# Nanobody mutations at the interface with Imm1

The target is the immunity protein Imm1 from Pseudonocardiaceae.

Target sequence: MAELGVWYDQDSRDAYDEGDPVIPMRTAAELDALIERVRADTVAHRCPAMIQVGILGNEGYPVLEVGLGQDKGFIHYHAHDAGRTIGDGDPATTVEYVYMGSLSDVPADSEVPIETVRRGLHEFLATGTRPSVVSEEP

Starting nanobody, numbered sequentially along the chain: QVQLQESGGGLVQPGGSLRLSCAASGSSISGYDVGWYRQAPGKQREPVAISLPGGRASYAEPVKGRFTISRDNAQNKVYLQMNSLKPEDTAVYYCWLMGFLTRRISWGQGTQVTVSS

Predicted starting complex, target first:
């Protein structure tokens, strides 16, 4: 079982120097609570948040980029084996997520039901490897 | 410690283009957030563009569609292509690197971009 590190820009403060600290996650309950906190914090925002998730003790890979919208989200996984969630959105369009006050375009067909994202994060917590909900892709 | 050195700033007319470069030394940029911030006189430093470890780019709303960030992990460099420049883009542009798990930030010395007739 991995110990995860999650970073999430909690109040859009300047992250140049001291920004919000990395949040350790050791249990599924802690992870679920974080997911709900991010979604609650952003319910009124124009765009949902994207967070980064890694393994504490590692620097760099594997890294997950995770969208946490109200009904939908995504996972993009980066390591030697890379991939993303694939849903039923239009592959020719994008949706916007916010990371560190900046807008990130995400392929619309990366979005899946939020519960699929939750299952993927639970699997990553348990294994430290690419979640089964993440398809092999570039 | 990572050391970052920007280049490519200068004076340009509105509508023009510039390409900023940032050379990193002392450590690899692989696995880090890298990007560009800018600071106009009398204003706080603000994000411009960020390249995440997986290669995804994020842009501040005022520059989206006009600026393009890229990174070359093998050459340990980060670039910012700035097109359709406007007077409000006038600022010192800083290269920036952060490990998201450690929250340690490295800054370059900055390069001046001036957009004026």
């Amino acid at each position: 079982m991995a110990e995860l590190g999650v970073w999430y820009d909690q109040d859009s403060r300047d992250a140049y120097d001291e920004g919000d600290p990395v949040i350790p996650m050791r249990t599924a309950a802690e992870l679920d609570a974080l997911i709900e906190r991010v979604r609650a914090d952003t319910v009124a925002h124009r765009c949902p948040a994207m967070i980064q998730v890694g393994i504490l003790g590692n620097e760099g890979y594997p890294v997950l980029e995770v969208g946490l919208g109200q009904d939908k989200g995504f996972i993009h996984y980066h390591a030697h084996d890379a991939g993303r969630t694939i849903g039923d959105g239009d592959p020719a369009t994008t949706v916007e997520y916010v990371y560190m006050g900046s807008l990130s375009d995400v392929p619309a067909d990366s979005e899946v039901p939020i519960e699929t994202v939750r299952r993927g994060l639970h699997e990553f917590l348990a294994t430290g490897t690419r979640p089964s909900v993440v398809s092999e892709e570039p | 410690q990572v050391q970052l050195q920007e280049s490519g700033g200068g004076l340009v007319q509105p509508g023009g283009s510039l390409r900023l470069s940032c050379a990193a030394s002392g450590s690899s940029i692989s696995g880090y957030d890298v990007g560009w911030y800018r600071q106009a006189p009398g204003k706080q430093r603000e994000p411009v563009a960020i390249s995440l470890p997986g290669g995804r780019a994020s842009y501040a709303e005022p520059v989206k569609g006009r600026f393009t960030i890229s990174r070359d992990n093998a050459q340990n460099k980060v670039y910012l292509q700035m097109n359709s420049l406007k007077p409000e883009d006038t600022a010192v542009y800083y290269c920036w690197l952060m490990g998201f798990l450690t929250r340690r930030i490295s800054w370059g010395q900055g390069t001046q971009v001036t957009v004026s007739s």

The structures and binding effects described here may be plausible, but all are computed rather than measured.

## Hydrophobic contacts in CDR3 and CDR2

Step 1. Where does the binder's F100D variant land relative to its parent, the starting design?

Result: Far below it in predicted binding. In the parent, F100 of CDR3 rests against target Q52, V53 and V63, while the variant cannot be placed reliably on the target. Aspartate probably suffers from replacing a broad ring with a small charged group on a partly hydrophobic surface. The parent is kept.

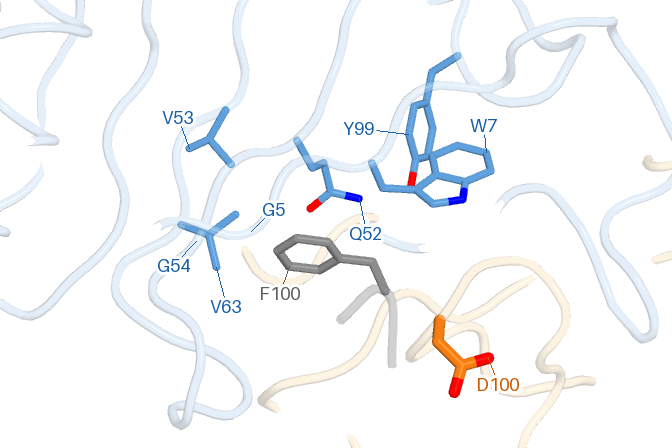
F100D laid onto the parent's pose near target Q52, V53 and V63, with the old side chain gray, the new one orange and target residues blue. Dashes in these pictures mark polar contacts in a single prediction; the text follows the consensus of the predictions, so the two can differ.

Step 2. Judge the L52A/G54S/L101F variant: does binding to the target drop?

Result: No, it is predicted to hold steady, and the parent stays. In CDR2, L52 lies against target Q52, E65 and Y99, whereas alanine only grazes E65. Binder S54 turns glycine's faint contacts into a hydrogen bond to target E65 and packing against H78. In CDR3, F101 extends leucine's contact with target G5 to V22, G54, I55, L56, N58 and E59. Gains and losses may cancel.

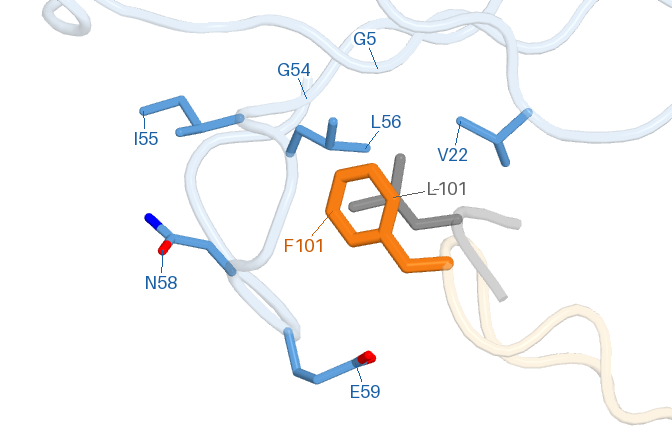
L101F beside target G5, V22, I55 and L56.

## Along CDR2

Step 3. What does Y59G do to binding?

Result: It weakens predicted binding and is dropped. Binder Y59 makes a backbone-to-backbone hydrogen bond with L103 in a target strand. Glycine loses that bond and merely brushes target Y16. Binder S58 also loses its packing against target S102 and S104, as does binder R56 against target H76, though some contacts form elsewhere. Glycine's flexibility likely loosens this stretch of CDR2.

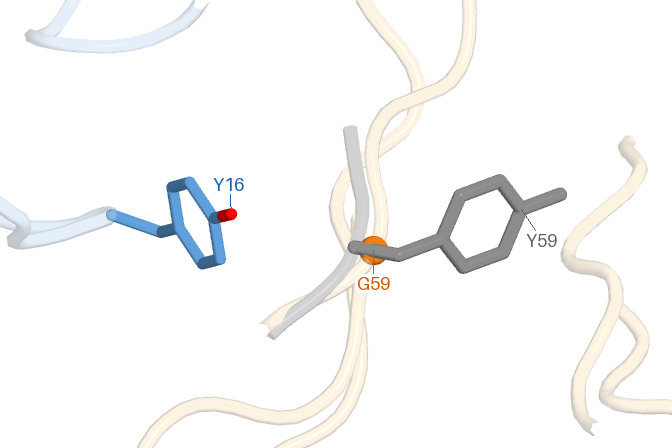
Y59G near target Y16, with the parent laid onto the variant's pose.

Step 4. How does L52N alter the way the binder recognises the target?

Result: Modelled recognition worsens, so leucine stays. It fits against target Q52, E65 and Y99, but the asparagine variant has no dependable pose. The two side chains are similar in size, which suggests that a polar amide suits this spot less well than a hydrocarbon.

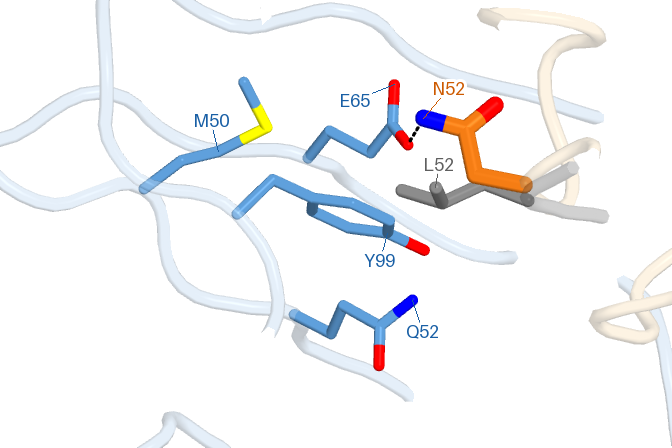
L52N among target M50, Q52, E65 and Y99.

Step 5. Where does G54N/S58V/I105V land relative to the parent?

Result: Well below it in computed binding, and it is discarded. In the parent, binder G54 skims target E65 and H78, binder S58 meets target S102 and S104, and I105 of CDR3 meets target Y16 and D17. The variant yields no trustworthy placement. Larger side chains might crowd CDR2, but no single mutation can be blamed.

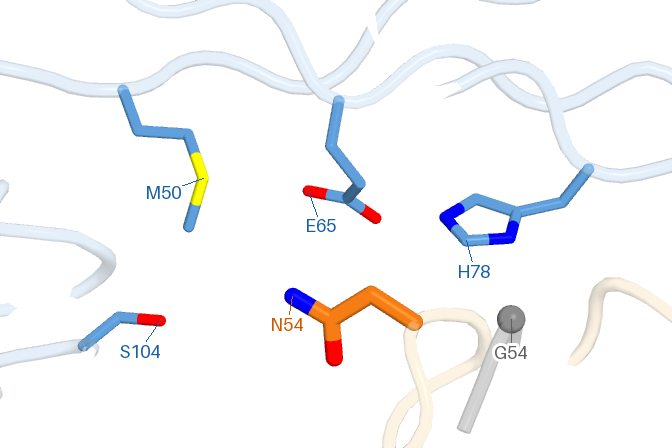
G54N near target M50, E65, H78 and S104.

Step 6. Judge L52N/F100I/I105N: does binding drop?

Result: Yes, predicted binding drops, and the parent stands. The mutations alter three hydrophobic contacts: binder L52 on target Q52, E65 and Y99, binder F100 on target Q52, V53 and V63, and binder I105 on target Y16 and D17. The new contacts are too uncertain to describe. L52N is already unfavourable alone, so little can be inferred about its companions.

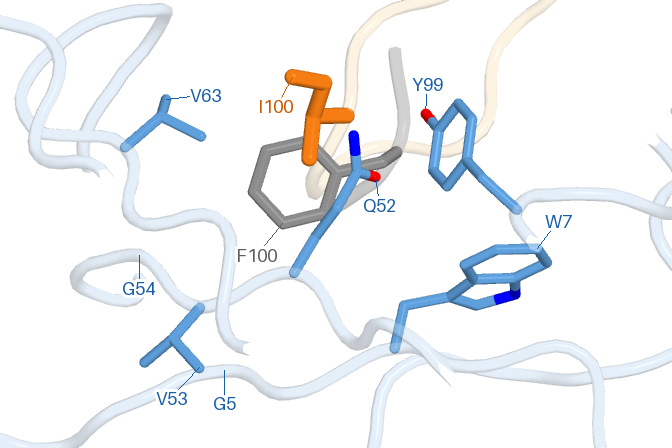
F100I near target Q52, V53 and V63.

Step 7. What does P53Y/G54P/A57Y do to binding?

Result: It greatly weakens modelled binding and is set aside. The backbone of binder P53 hydrogen-bonds to target Y61, while binder G54 and A57 sit lightly against the target, the latter by L103 and S104. No reliable complex emerges for the variant. Moving a rigid proline and adding two bulky rings plausibly distorts CDR2.

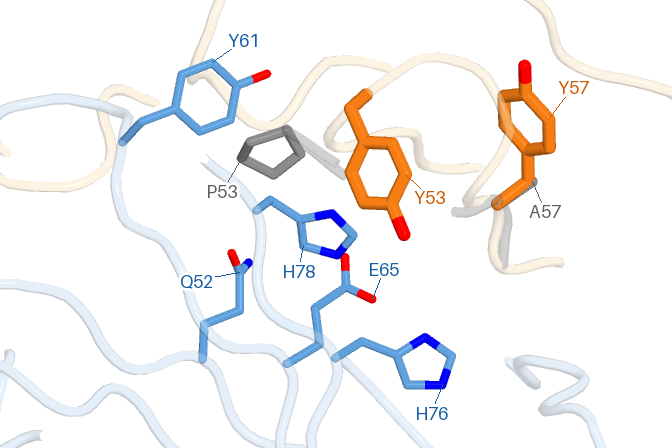
P53Y and A57Y laid onto the parent's pose, with target Y61, E65, H76 and H78.

## CDR3 and the adjoining CDR2 surface

Step 8. How does F100W alter recognition of the target?

Result: Predicted recognition improves, and this variant becomes the parent. Phenylalanine contacts target Q52, V53 and V63, whereas tryptophan settles on V53 and G54. Binder D33 also gains packing against target Y99. Because target G54 has no side chain, it may offer a flat surface for the wider ring.

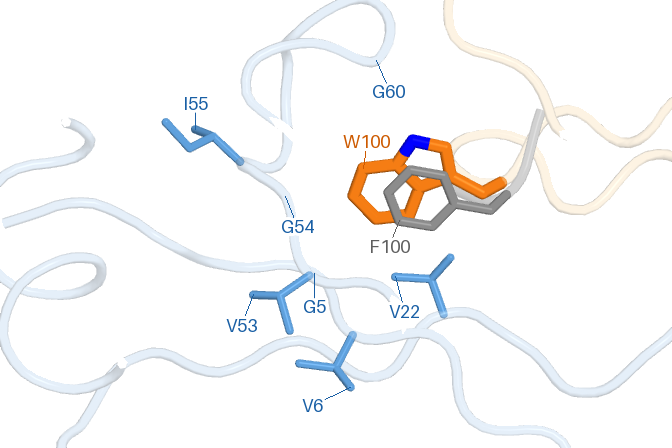
F100W beside target G5, V53, G54 and G60.

Step 9. Where does L52M/S58A/M98R land relative to the parent?

Result: Above it in predicted binding, so all three mutations are carried forward. Binder M52 keeps leucine's current partners, target M50, E65 and Y99, and binder A58 keeps serine's, target S102 and S104. In CDR3, position 98 trades contact with target M100 for W7, a ring that could suit arginine's flat, positive end. The backbone of binder A60 gains a hydrogen bond to target S102. The individual contributions cannot be separated.

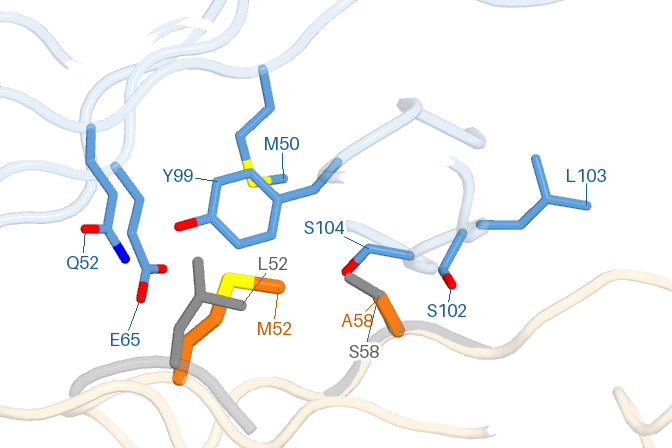
L52M and S58A with target M50, E65, Y99, S102 and S104.

Step 10. Judge G99Y/W100F/I105R: does binding drop?

Result: No, computed binding climbs sharply, making this the new parent. Binder I105 leans on target Y16, whereas R105 forms a salt bridge with D14 in the same helix. Binder W100 covers target G5, Q52, V53, G54 and G60, while the restored phenylalanine sits on N58, E59, G60 and V63. Binder L101 now reaches target G54 and I55, and binder W107 reaches target A15.

Neither glycine nor tyrosine at binder position 99 holds a lasting target contact. The new charge pair and a rearranged CDR3 may both help, but no mutation is tested alone here.

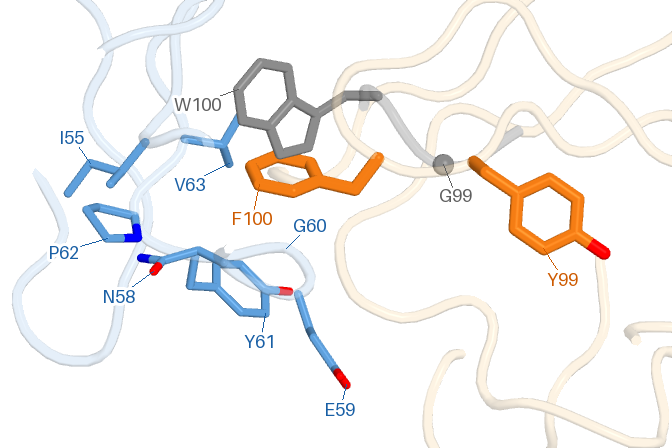
W100F and G99Y with target N58, E59, G60 and V63.

## The backbone pairing and surrounding loops

Step 11. What does Y59P/L101F/T102Y do to binding?

Result: It severely weakens predicted binding, and the parent is retained. There, binder L101 nestles among target G5, V22, G54, I55 and L56, and binder T102 just reaches target W7 and V22. The variant has no credible pose. Proline lacks a backbone NH and could disrupt the bond between binder Y59 and target L103, though the two larger CDR3 residues may also interfere.

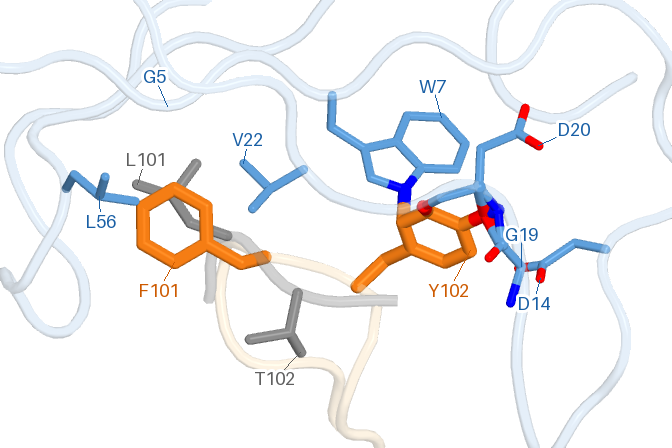
L101F and T102Y near target G5, W7, V22 and L56.

Step 12. How does Y59V alter recognition of the target?

Result: Modelled recognition is essentially unchanged, and the parent keeps tyrosine. Valine preserves the backbone hydrogen bond with target L103, suggesting that the ring is dispensable. Binder R45 loses a backbone hydrogen bond to target Y16, and binder R56 loses contact with target V106, at no evident cost.

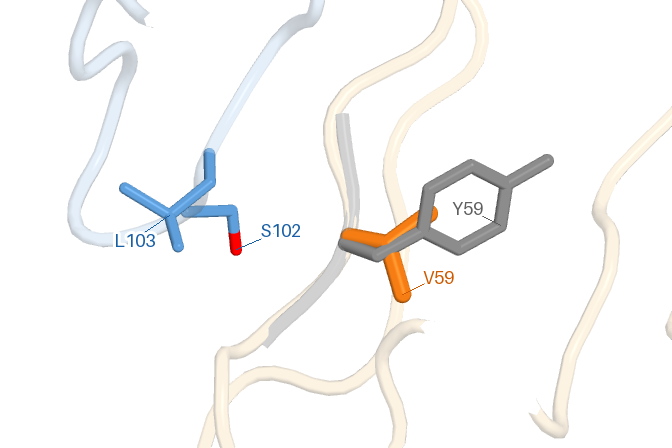
Y59V beside target S102 and L103.

Step 13. Where does G31T/M52N/A57T land relative to the parent?

Result: Far below it in predicted binding, so it is not adopted. In CDR1, G31's backbone hydrogen bond to target Y61 gives way to threonine packing against target G60 and Y61. Binder N52 hydrogen-bonds to target E65 and still meets Y99, but loses methionine's contact with M50. Binder T57 loses alanine's backbone bond to target S104 and only skims Y99 and S102.

The binder shifts, and its D33 releases target Y99. New contacts, including a hydrogen bond from binder R56 to target S104, apparently do not compensate. This fits step 4, although either threonine could add to the loss.

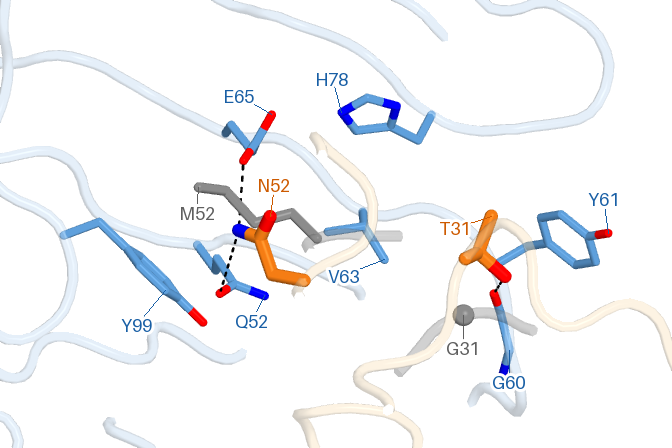
M52N and G31T with target G60, Y61, E65 and Y99.

Step 14. Judge Y59H: does binding drop?

Result: No, it is expected to hold steady, and the parent is unchanged. Histidine, like tyrosine and valine, maintains the backbone bond with target L103. The position seems to need a residue that supports an extended backbone, which glycine and proline do poorly.

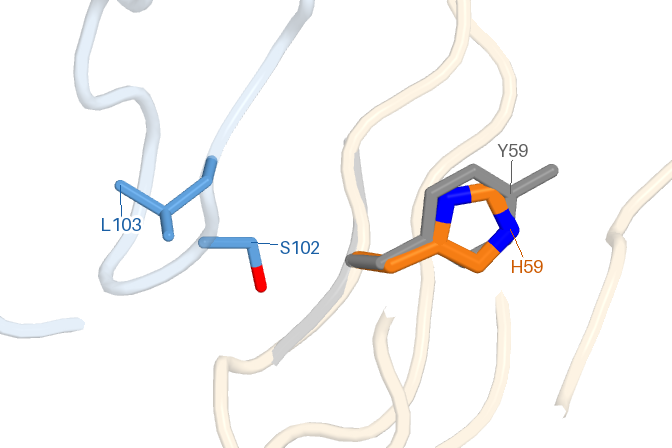
Y59H beside target S102 and L103.

## The salt bridges and CDR3 packing

Step 15. What does G31V/R56V/R105H do to binding?

Result: It weakens computed binding greatly and is discarded. Binder R56 forms a salt bridge with target E65, hydrogen-bonds to H76 and the D105 backbone, and lies against M50 and V106. Valine makes only glancing contacts there. Binder H105 exchanges the salt bridge to target D14 for packing on Y16 and a bond to the D17 backbone. Binder V31 rests on target G60 and Y61 without glycine's hydrogen bond. Losing two charge pairs is a likely cause, although neither loss is isolated.

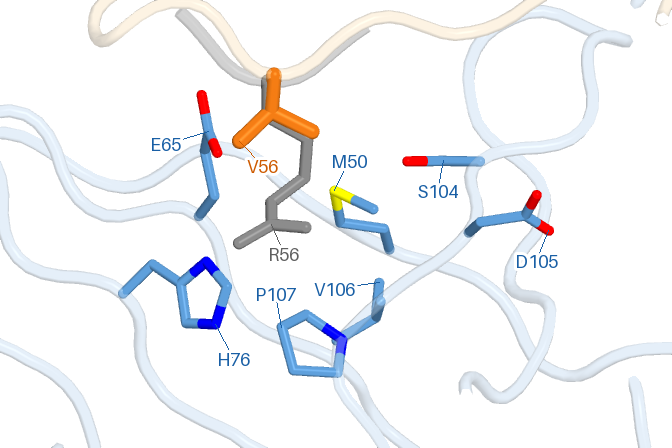
R56V among target M50, E65, H76 and D105.

Step 16. How does F100L alter recognition of the target?

Result: Predicted recognition worsens, so phenylalanine stays. Leucine retains target G60 and V63 and picks up Q52, but gives up N58 and E59. Binder R105 also loses its salt bridge to target D14, and binder R56 its contact with target V106. An aromatic ring may both cover this patch better and help position CDR3.

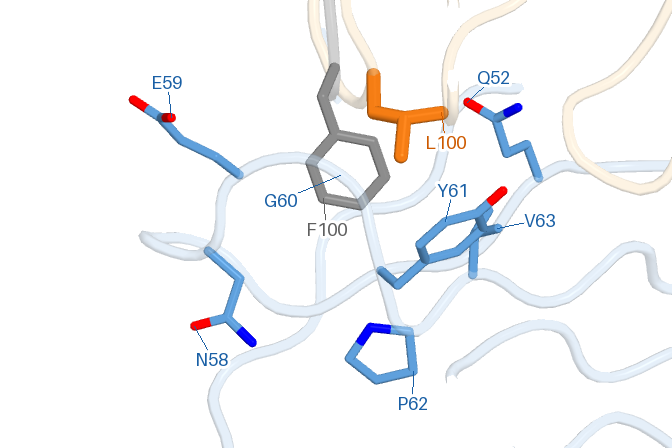
F100L among target Q52, N58, E59, G60 and V63.

## The whole interface

The best design comes from step 10 and is predicted to bind far better than the start. It carries L52M/S58A/M98R/G99Y/I105R, with position 100 back at phenylalanine.

Final sequence: QVQLQESGGGLVQPGGSLRLSCAASGSSISGYDVGWYRQAPGKQREPVAISMPGGRAAYAEPVKGRFTISRDNAQNKVYLQMNSLKPEDTAVYYCWLRYFLTRRRSWGQGTQVTVSS

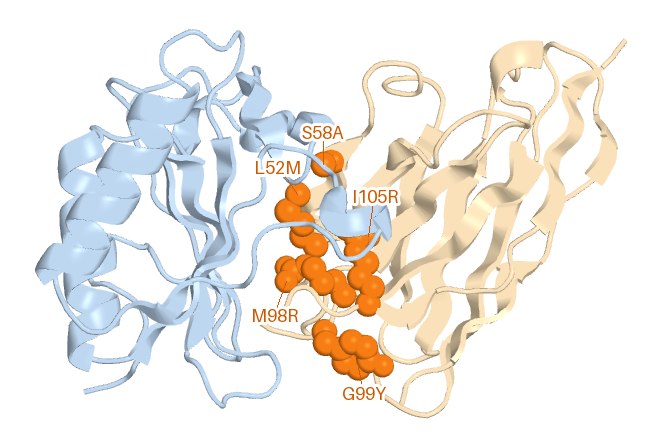
The final complex, with the target pale blue, the binder pale orange and side chains that differ from the start as orange spheres.

In the binder's CDR2, the predictions favor methionine or leucine at 52, against target M50, E65 and Y99, and arginine at 56 to pair with target E65. Small residues suit binder positions 54, 57 and 58. Position 59 works through its backbone bond to target L103 and accepts tyrosine, valine or histidine.

In CDR3, they favor an aromatic ring at 100 and a hydrophobic neighbour at 101, with arginine at 98 against target W7 and arginine at 105 beside target D14. The best design also keeps hydrogen bonds from binder G31 and D33 to target Y61 and Y99, and salt bridges from framework E61 to target R46 and from framework K64 to target E96 and D105. Only binder positions 52, 59 and 100 are tested singly, so the other preferences are less certain.

The predictions argue against aspartate or leucine at binder position 100, asparagine at 52 and glycine at 59. From combined mutations, they also discourage proline at 59, bulky additions to CDR2 and removal of the arginines that meet the target's acidic residues.